# Mutating an antibody Fv against a Flavobacterium DUF4252 protein

Our target was the DUF4252 domain-containing protein from Flavobacterium: MKKLYFIVTLLFLSTATFAQSDAILNFRQVVKEIPNQFDNLKKDLLQDNTEKNYKLYSSKIEDMPISKTIISISPKDGHVYIVTFNVEQMDSMMLRIFGSISQQYINELNEMVKSGNYKGRDYNSNGESITELTDAKDQLVLQYISSSKEHVLIFYGALTK

We began with this Fv, numbered sequentially along each chain: VH: EVQLQQSGPELVKPGASVKMSCKASGYTSTNYNSNWVKQSHGKSLEWIGRIDPSDGEIFYNQKFKGKATLTVDKSSRTAHMELRSLTSADSALYFCVRTYGRHYLPRDYWGQGTTVTVSS VL: DILLTQSPAILSVSPGERVSFSCRASQSKKPVIHWYQQRTNGSPRLVIKYSDWVASGIPSRFSGSGSGTDFTLSINSVESEDIADYYCQQYAVDGTTFGGGTKLEIK

The predicted pose of the binder on its target:
Amino acid sequence: MKKLYFIVTLLFLSTATFAQSDAILNFRQVVKEIPNQFDNLKKDLLQDNTEKNYKLYSSKIEDMPISKTIISISPKDGHVYIVTFNVEQMDSMMLRIFGSISQQYINELNEMVKSGNYKGRDYNSNGESITELTDAKDQLVLQYISSSKEHVLIFYGALTK
Amino acid sequence: EVQLQQSGPELVKPGASVKMSCKASGYTSTNYNSNWVKQSHGKSLEWIGRIDPSDGEIFYNQKFKGKATLTVDKSSRTAHMELRSLTSADSALYFCVRTYGRHYLPRDYWGQGTTVTVSS
Amino acid sequence: DILLTQSPAILSVSPGERVSFSCRASQSKKPVIHWYQQRTNGSPRLVIKYSDWVASGIPSRFSGSGSGTDFTLSINSVESEDIADYYCQQYAVDGTTFGGGTKLEIK
């Protein structure tokens, strides 16, 4: 019993560390692609409406089991990278892992604001908590939207390359 | 939680027009599109169109161009659909559906439906 | 536009049986498929999103799968409350397409 308990504890900690590392690397990779409007991350073309200039792509960055990614292109929003996390379908172990991941996302957002290149804003809307980052020109760069059902990371590509 | 309240049932004569409404209760942002869906007596679902309340951009199913007209009133958070030149084929249940379509997020809310009956 | 073809039109099963609903997309692109349940006199409600995520408030006996153009909704042990019509849906920026629906009946 004691040996099995320690083995399970070690496996849990190792899993949490691995998932957190991948999530942060992926986050930073997407941020790095903001100036390039995520062009190096686009994979499969899922939808194309040439008349209205809308496109949807999958991402080259592999999803975690708990996430789904869409890259959208539209005249109104430009190029947008969207990652959704299905929080309400997570069991207790996955919630602990995701809690660590979400805290690291918040830490990354805070570091981006501390760099002096971005401004942060927090507010609530429709039962959701929203954190937004804007650049020096007040252009939206990132949103983190959280609720008991889902968390959503939305990255906005630069308006011009 | 957001609730969509649709206007009541309509009994109309052929050739007339009908305008129905869909109002969101509670706080809502402009990040949602207002969609309309027709359900015929055979239970098939047909998307009619959607309108973005932020700028009034509209997409219509080609089948419903000329039949349906979509509008929104941002200040009252009310979407409207007008159906013109009604025939018996337009007798159906009409749903309003709000989707988080600007960012392709499947967060949809369905109204209760508005029944339209076209009879002589 | 993507045409969604659901089969069969009617599924009749006994309580406790596993049932599967089929949806085929007309294009080889990898569409994003959602599944809706509509009970008699009810509004449609989302049961599966992104092909394989169980939606809010939906029992774990529901599951989704699919790749390419072939998508499946499954209920691993049918209950009487599952009697409904089921629709697959593909959302597109320029429109939305529904499948023709599959009616689930209990013998």
């Amino acid at each position: 019993m004691k040996k099995l308990y320690f083995i399970v504890t070690l496996l849990f900690l190792s899993t949490a560390t691995f998932a957190q590392s991948d999530a942060i690397l992926n986050f930073r990779q997407v941020v790095k692609e903001i100036p390039n409007q995520f062009d190096n991350l686009k994979k499969d073309l899922l939808q194309d409406n040439t008349e209205k200039n809308y496109k949807l792509y999958s991402s080259k960055i592999e999803d975690m089991p708990i996430s789904k990614t869409i890259i959208s292109i539209s005249p109104k929003d430009g190029h947008v990278y969207i990652v959704t996390f299905n929080v309400e379908q997570m069991d207790s172990m996955m919630l602990r892992i995701f809690g660590s991941i979400s805290q690291q996302y918040i830490n990354e957002l805070n570091e981006m604001v501390k760099s002096g290149n971005y401004k942060g804003r927090d507010y609530n809307s429709n039962g959701e908590s929203i954190t937004e980052l804007t650049d020096a020109k007040d252009q939206l760069v990132l949103q983190y939207i959280s609720s008991s059902k889902e968390h959503v990371l939305i990255f906005y590509g630069a308006l011009t390359k | 939680e957001v609730q969509l309240q649709q206007s009541g049932p309509e009994l109309v004569k052929p050739g007339a027009s009908v305008k129905m409404s869909c109002k969101a209760s509670g706080y809502t942002s402009t990040n949602y599109n207002s969609n309309w869906v027709k359900q015929s007596h055979g239970k098939s679902l047909e998307w009619i169109g959607r309108i973005d309340p932020s700028d009034g951009e509209i997409f219509y199913n080609q089948k419903f161009k000329g039949k349906a007209t979509l509008t929104v009133d941002k200040s009252s958070r009310t979407a409207h659909m007008e159906l013109r030149s009604l025939t018996s084929a337009d007798s159906a249940l009409y749903f309003c559906v709000r989707t988080y379509g600007r960012h392709y997020l499947p967060r949809d809310y369905w109204g209760q439906g508005t029944t339209v009956t076209v009879s002589s | 536009d993507i045409l969604l073809t659901q089969s069969p039109a009617i599924l009749s099963v006994s309580p406790g049986e596993r049932v599967s609903f089929s949806c085929r997309a007309s294009q080889s692109k990898k569409p994003v498929i959602h599944w809706y349940q509509q009970r008699t006199n009810g509004s449609p409600r989302l049961v599966i999103k992104y092909s394989d995520w169980v939606a809010s408030g939906i029992p774990s006996r529901f599951s989704g799968s699919g790749s390419g153009t072939d998508f499946t909704l499954s209920i691993n042990s049918v209950e009487s409350e599952d009697i409904a019509d089921y629709y697959c849906q593909q959302y597109a920026v320029d429109g939305t397409t529904f499948g023709g629906g599959t009616k689930l009946e209990i013998k």

Every structure and binding effect here was predicted by a model, and none was measured in an experiment.

## Round 1: VL p.Asp52Ser

We start in CDR-L2, where serine replaced VL Asp52, the salt-bridge partner of target Lys68. The variant was predicted to bind more weakly, and the starting design remained our reference. No reliable pose emerged, but a neutral serine presumably could not replace the charge pairing.

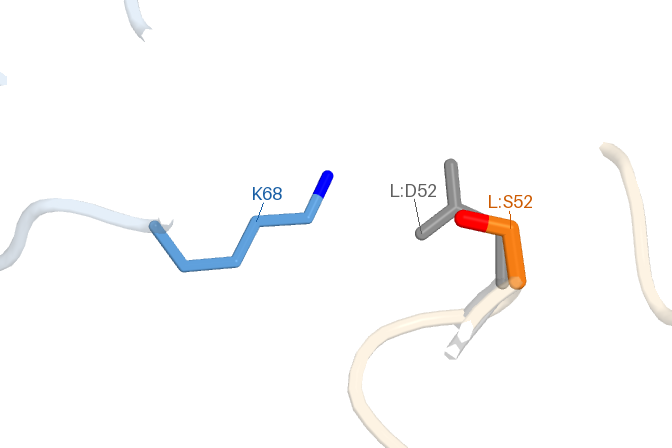
VL p.Asp52Ser beside target Lys68, with the old side chain gray, the new one orange and target residues blue. Dashes in these pictures mark polar contacts in a single prediction; a bond that most other predictions lack is treated as absent in the text.

## Round 2: VL p.Lys29Val

In CDR-L1, VL Lys29 only grazed target Leu45, Leu46 and Asp48. Changing it to valine brought a predicted loss, so lysine stayed. The variant could not be placed confidently, and such faint original contacts did not explain why.

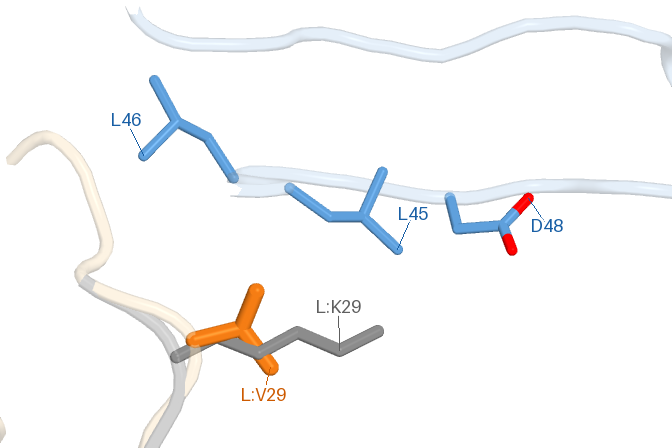
VL p.Lys29Val with target Leu45, Leu46 and Asp48.

## Round 3: VL p.Ala92Asp and p.Val93Ile

Next, two CDR-L3 neighbors changed together. VL Ala92 had brushed target Gln47, while VL Val93 rested on target Tyr54. The pair was predicted to bind far more tightly and became the reference.

VL Asp92 now hydrogen-bonded to target Asn49, and VL Ile93 reached target Lys52 as well as Tyr54. A new acceptor and a larger hydrophobic group may both have helped. But the pose also shifted, bringing VH Tyr100 onto target Ile145, so we could not credit either mutation alone.

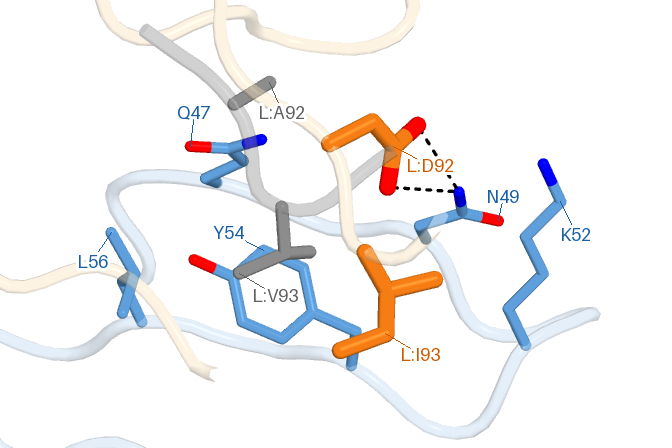
VL p.Ala92Asp and p.Val93Ile with target Gln47, Asn49, Lys52 and Tyr54.

## Round 4: VH p.Arg102Tyr and VL p.Ile93Val

VH Arg102, in CDR-H3, formed a salt bridge with target Asp77. It became tyrosine, while VL Ile93, against target Lys52 and Tyr54, reverted to valine. This was predicted to be very damaging, and neither was kept. There was no dependable pose; lost charge, reduced packing or both could have been responsible.

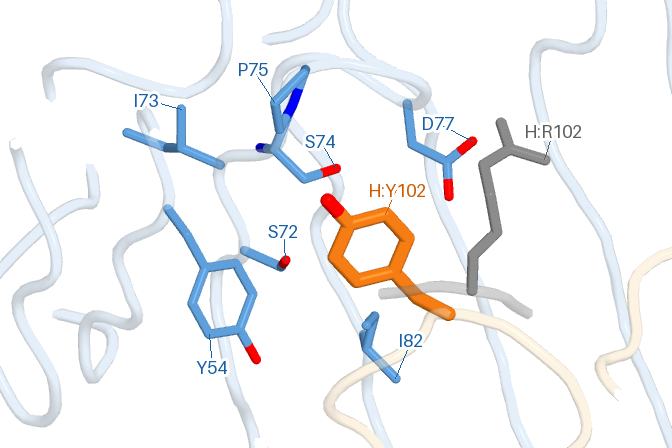
VH p.Arg102Tyr, overlaid on the reference pose, near target Ser74, Pro75 and Asp77.

## Round 5: VH p.His103Pro

One position along, proline replaced VH His103, which in the reference only skimmed target Ser72 and Asp77. The result was a predicted gain, and we had a new reference.

VH Pro103 nestled against target Val80, Ile82 and Ile154. Its compact, nonpolar ring probably suited these hydrophobic strand residues, and it may also have stiffened CDR-H3.

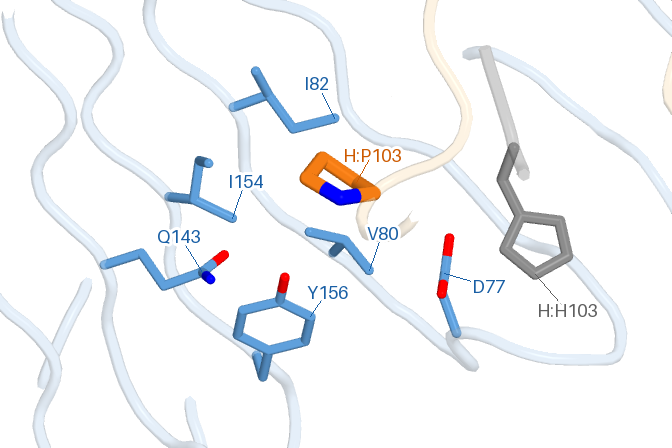
VH p.His103Pro with target Val80, Ile82 and Ile154, the old binder overlaid on the new pose.

## Round 6: VH p.Gly101Ser and VL p.Trp53Ala

VH Gly101 made glancing contact with target Asp77, whereas VL Trp53, in CDR-L2, lay across target Ser67, Lys68, Thr84 and Asn86. With serine and alanine in their places, the Fv was predicted to bind worse and was set aside.

VH Ser101 still hardly reached target Asp77, and VL Ala53 retained only target Lys68. Losing the broad ring was a plausible cause, although the serine's effect was not separated out.

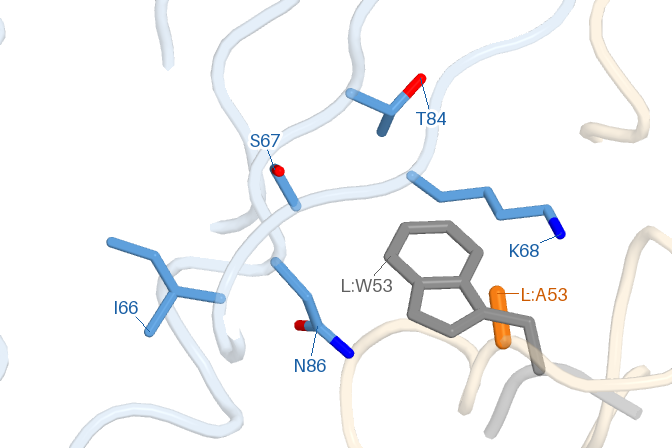
VL p.Trp53Ala with target Ser67, Lys68, Thr84 and Asn86.

## Round 7: VL p.Trp53Glu

What about glutamate in place of VL Trp53, on that same patch around target Lys68? It was predicted to weaken binding greatly, and tryptophan stayed. No trustworthy pose was found. Any attraction to the lysine apparently could not compensate for losing the aromatic surface.

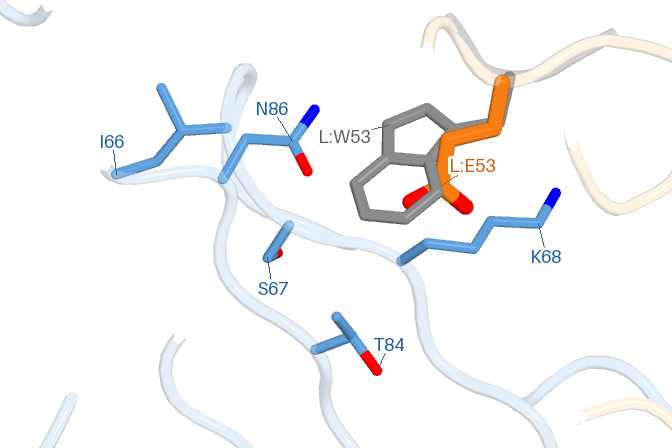
VL p.Trp53Glu, overlaid on the reference pose, with target Ser67, Lys68, Thr84 and Asn86.

## Round 8: VH p.Leu105Asn

Back in CDR-H3, VH Leu105 leaned on target Ile82. Asparagine, similar in size but polar, gave a predicted loss and was dropped. It made only marginal contact with target Thr84 and Val152, suggesting that this position needed a hydrophobic side chain.

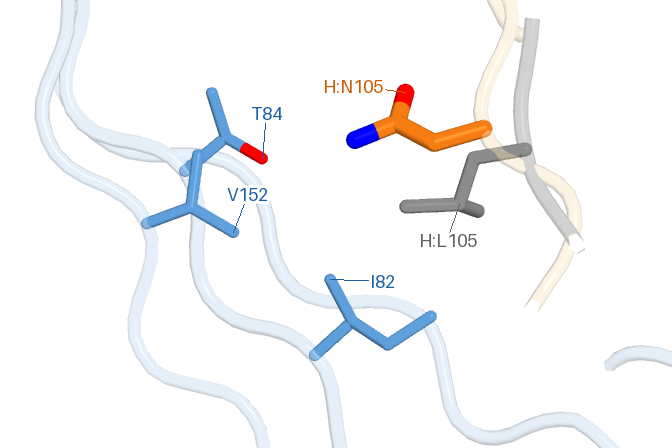
VH p.Leu105Asn with target Ile82, Thr84 and Val152.

## Round 9: VH p.Tyr100Val and p.Pro103Asn

Before these mutations, VH Tyr100 hydrogen-bonded to target Glu150, and VH Pro103 covered target Val80, Ile82 and Ile154. The double mutant was predicted to bind much more weakly, so the reference held.

VH Val100 scarcely met target Ile145, while VH Asn103 traded the hydrophobic patch for a backbone hydrogen bond with target Asp77. Either the missing hydroxyl or the lost packing could have mattered.

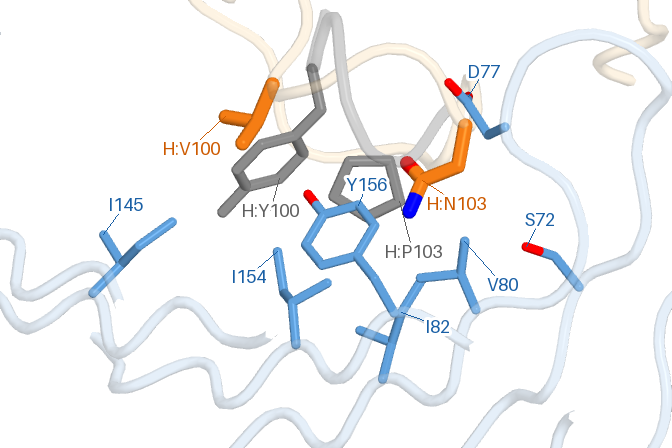
VH p.Tyr100Val and p.Pro103Asn with target Asp77, Val80, Ile82, Ile145 and Ile154.

## Round 10: VL p.Lys30Ile and p.Ser56Ile

Here two polar residues became isoleucine. VL Lys30 lightly touched target Leu45 through Asp48. VL Ser56 contacted target Asn86 and hydrogen-bonded to the backbone of target Val87, Glu88 and Lys149. The predicted loss was large, and both mutations were discarded.

VL Ile30 settled on target Leu45 and Leu46, and VL Ile56 on target Lys149 and Glu150. However, the pose moved, and VH Pro103 left target Val80 and Ile82. The new packing seemingly could not repay that disruption and the missing hydrogen bonds.

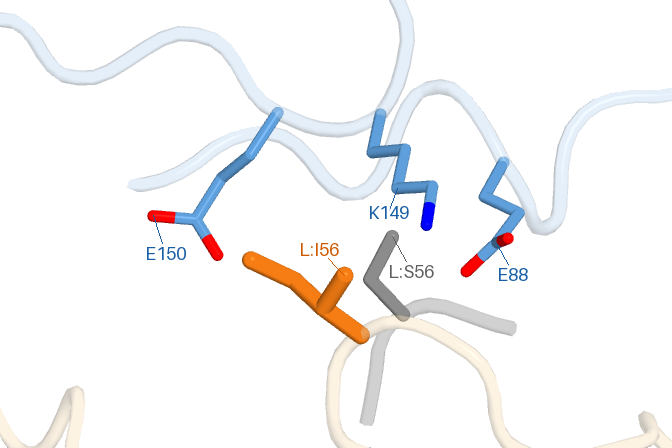
VL p.Ser56Ile with target Glu88, Lys149 and Glu150, the old binder overlaid on the new pose.

## Round 11: VL p.Tyr50Gly

In CDR-L2, VL Tyr50 pressed against target Lys68 and Ile70. Glycine there was predicted to be severely damaging, so tyrosine remained. The complex could not be modelled with confidence, but removing the ring probably left a gap and loosened the loop.

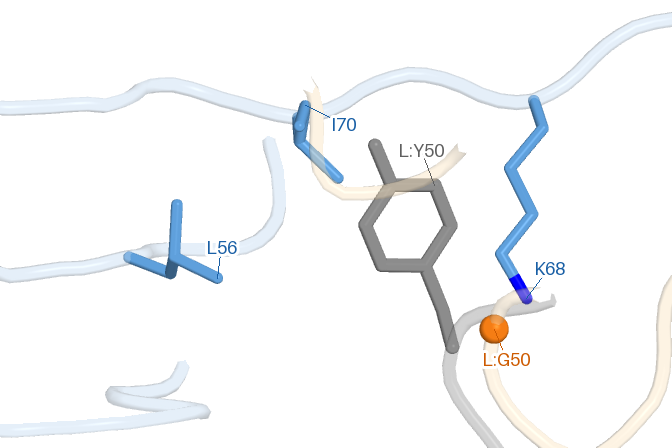
VL p.Tyr50Gly with target Leu56, Lys68 and Ile70.

## Round 12: VH p.Asp108Ser and VL p.Pro31Val

Both positions had only slight contacts: VH Asp108 with target Lys149, and VL Pro31 with target Leu46 and Gln47. Together, the mutations were predicted to strengthen binding, and this design became the reference.

VH Ser108 had no persistent target contact, and VL Val31 remained peripheral, so direct contacts did not explain the result. The effect may have been indirect: VH Arg102 gained a hydrogen bond to the backbone of target Lys76, and VL Lys30 a backbone-to-backbone bond with target Asp48.

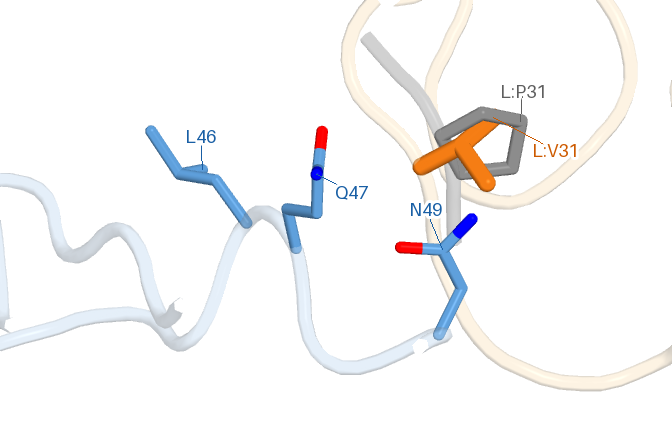
VL p.Pro31Val with target Leu46, Gln47 and Asn49.

## Round 13: VL p.Trp53Phe

VL Trp53 still spanned target Ser67, Lys68, Thr84 and Asn86. Phenylalanine was predicted to be tolerated, with binding essentially unchanged, and the reference kept tryptophan. VL Phe53 covered the same target residues plus Ile66. Set beside alanine and glutamate, this suggested that an aromatic face mattered more than which ring supplied it.

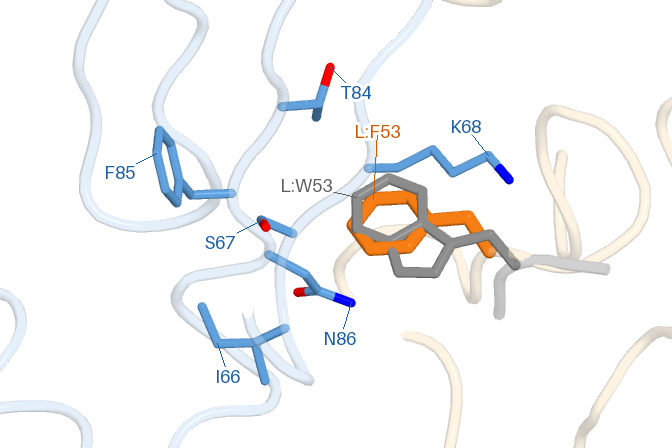
VL p.Trp53Phe with target Ile66, Ser67, Lys68, Thr84 and Asn86.

## Round 14: VH p.Arg102Tyr and VL p.Tyr91Ala

VH Arg102 engaged target Asp77 and the Lys76 backbone. VL Tyr91 lay against target Tyr54 and made a backbone hydrogen bond with target Gln47. With tyrosine and alanine respectively, the variant was predicted to bind far worse and was not retained.

VH Tyr102 found no lasting partner, and VL Ala91 kept only the backbone bond. Both variants lacking the arginine had now fared badly, hinting that its charge mattered, but each carried a second mutation.

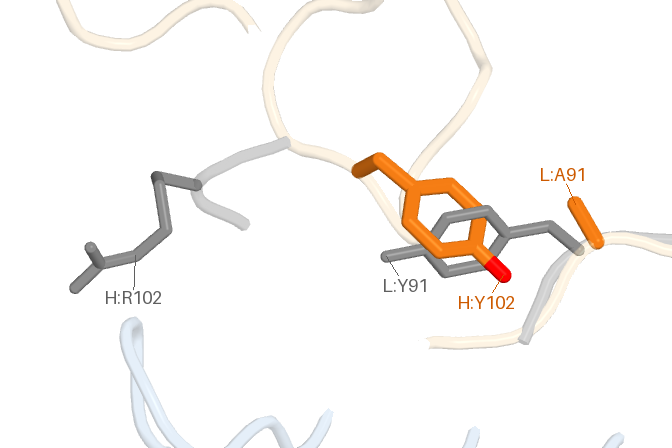
VH p.Arg102Tyr and VL p.Tyr91Ala, the old binder overlaid on the new pose, with no target residue close enough to draw.

## The design with VH p.His103Pro and p.Asp108Ser, and VL p.Pro31Val, p.Ala92Asp and p.Val93Ile

The round 12 reference was the best overall, predicted to bind far more tightly than the start: VH: EVQLQQSGPELVKPGASVKMSCKASGYTSTNYNSNWVKQSHGKSLEWIGRIDPSDGEIFYNQKFKGKATLTVDKSSRTAHMELRSLTSADSALYFCVRTYGRPYLPRSYWGQGTTVTVSS VL: DILLTQSPAILSVSPGERVSFSCRASQSKKVVIHWYQQRTNGSPRLVIKYSDWVASGIPSRFSGSGSGTDFTLSINSVESEDIADYYCQQYDIDGTTFGGGTKLEIK

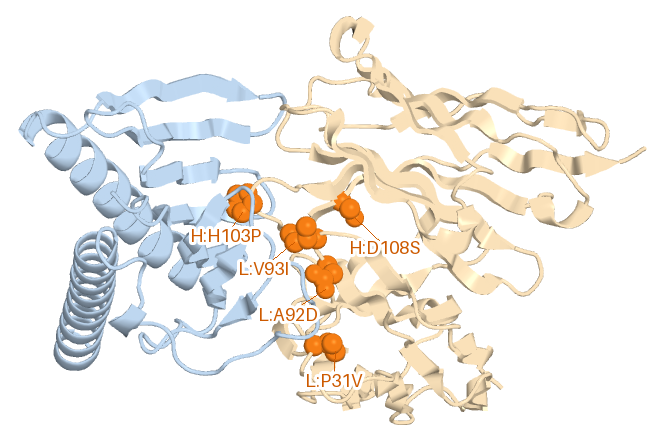
The final complex, target pale blue and binder pale orange, with side chains changed from the start as orange spheres.

So what did this target want? The predictions favored nonpolar side chains at VH 103 and 105, facing the strands around target Ile82. Around target Lys68, they favored aromatic rings at VL 50 and 53 and aspartate at VL 52. In CDR-L3, they preferred Asp92 and Ile93 as a pair, with the isoleucine against target Tyr54.

Salt bridges completed the modelled interface. VH Arg102 met target Asp77 and, among untested positions, VH Asp52, Asp55 and Glu57 met target Lys76, while VH Arg107 and VL Lys49 met target Glu150.

The predictions argued against stripping the CDR-L2 rings, putting polar residues on the hydrophobic patch, or exchanging VL Lys29 for valine. Less certainly, since those mutations came in pairs, they also discouraged giving up VH Tyr100, VH Arg102, VL Tyr91 or the small, hydrogen-bonding VL Ser56.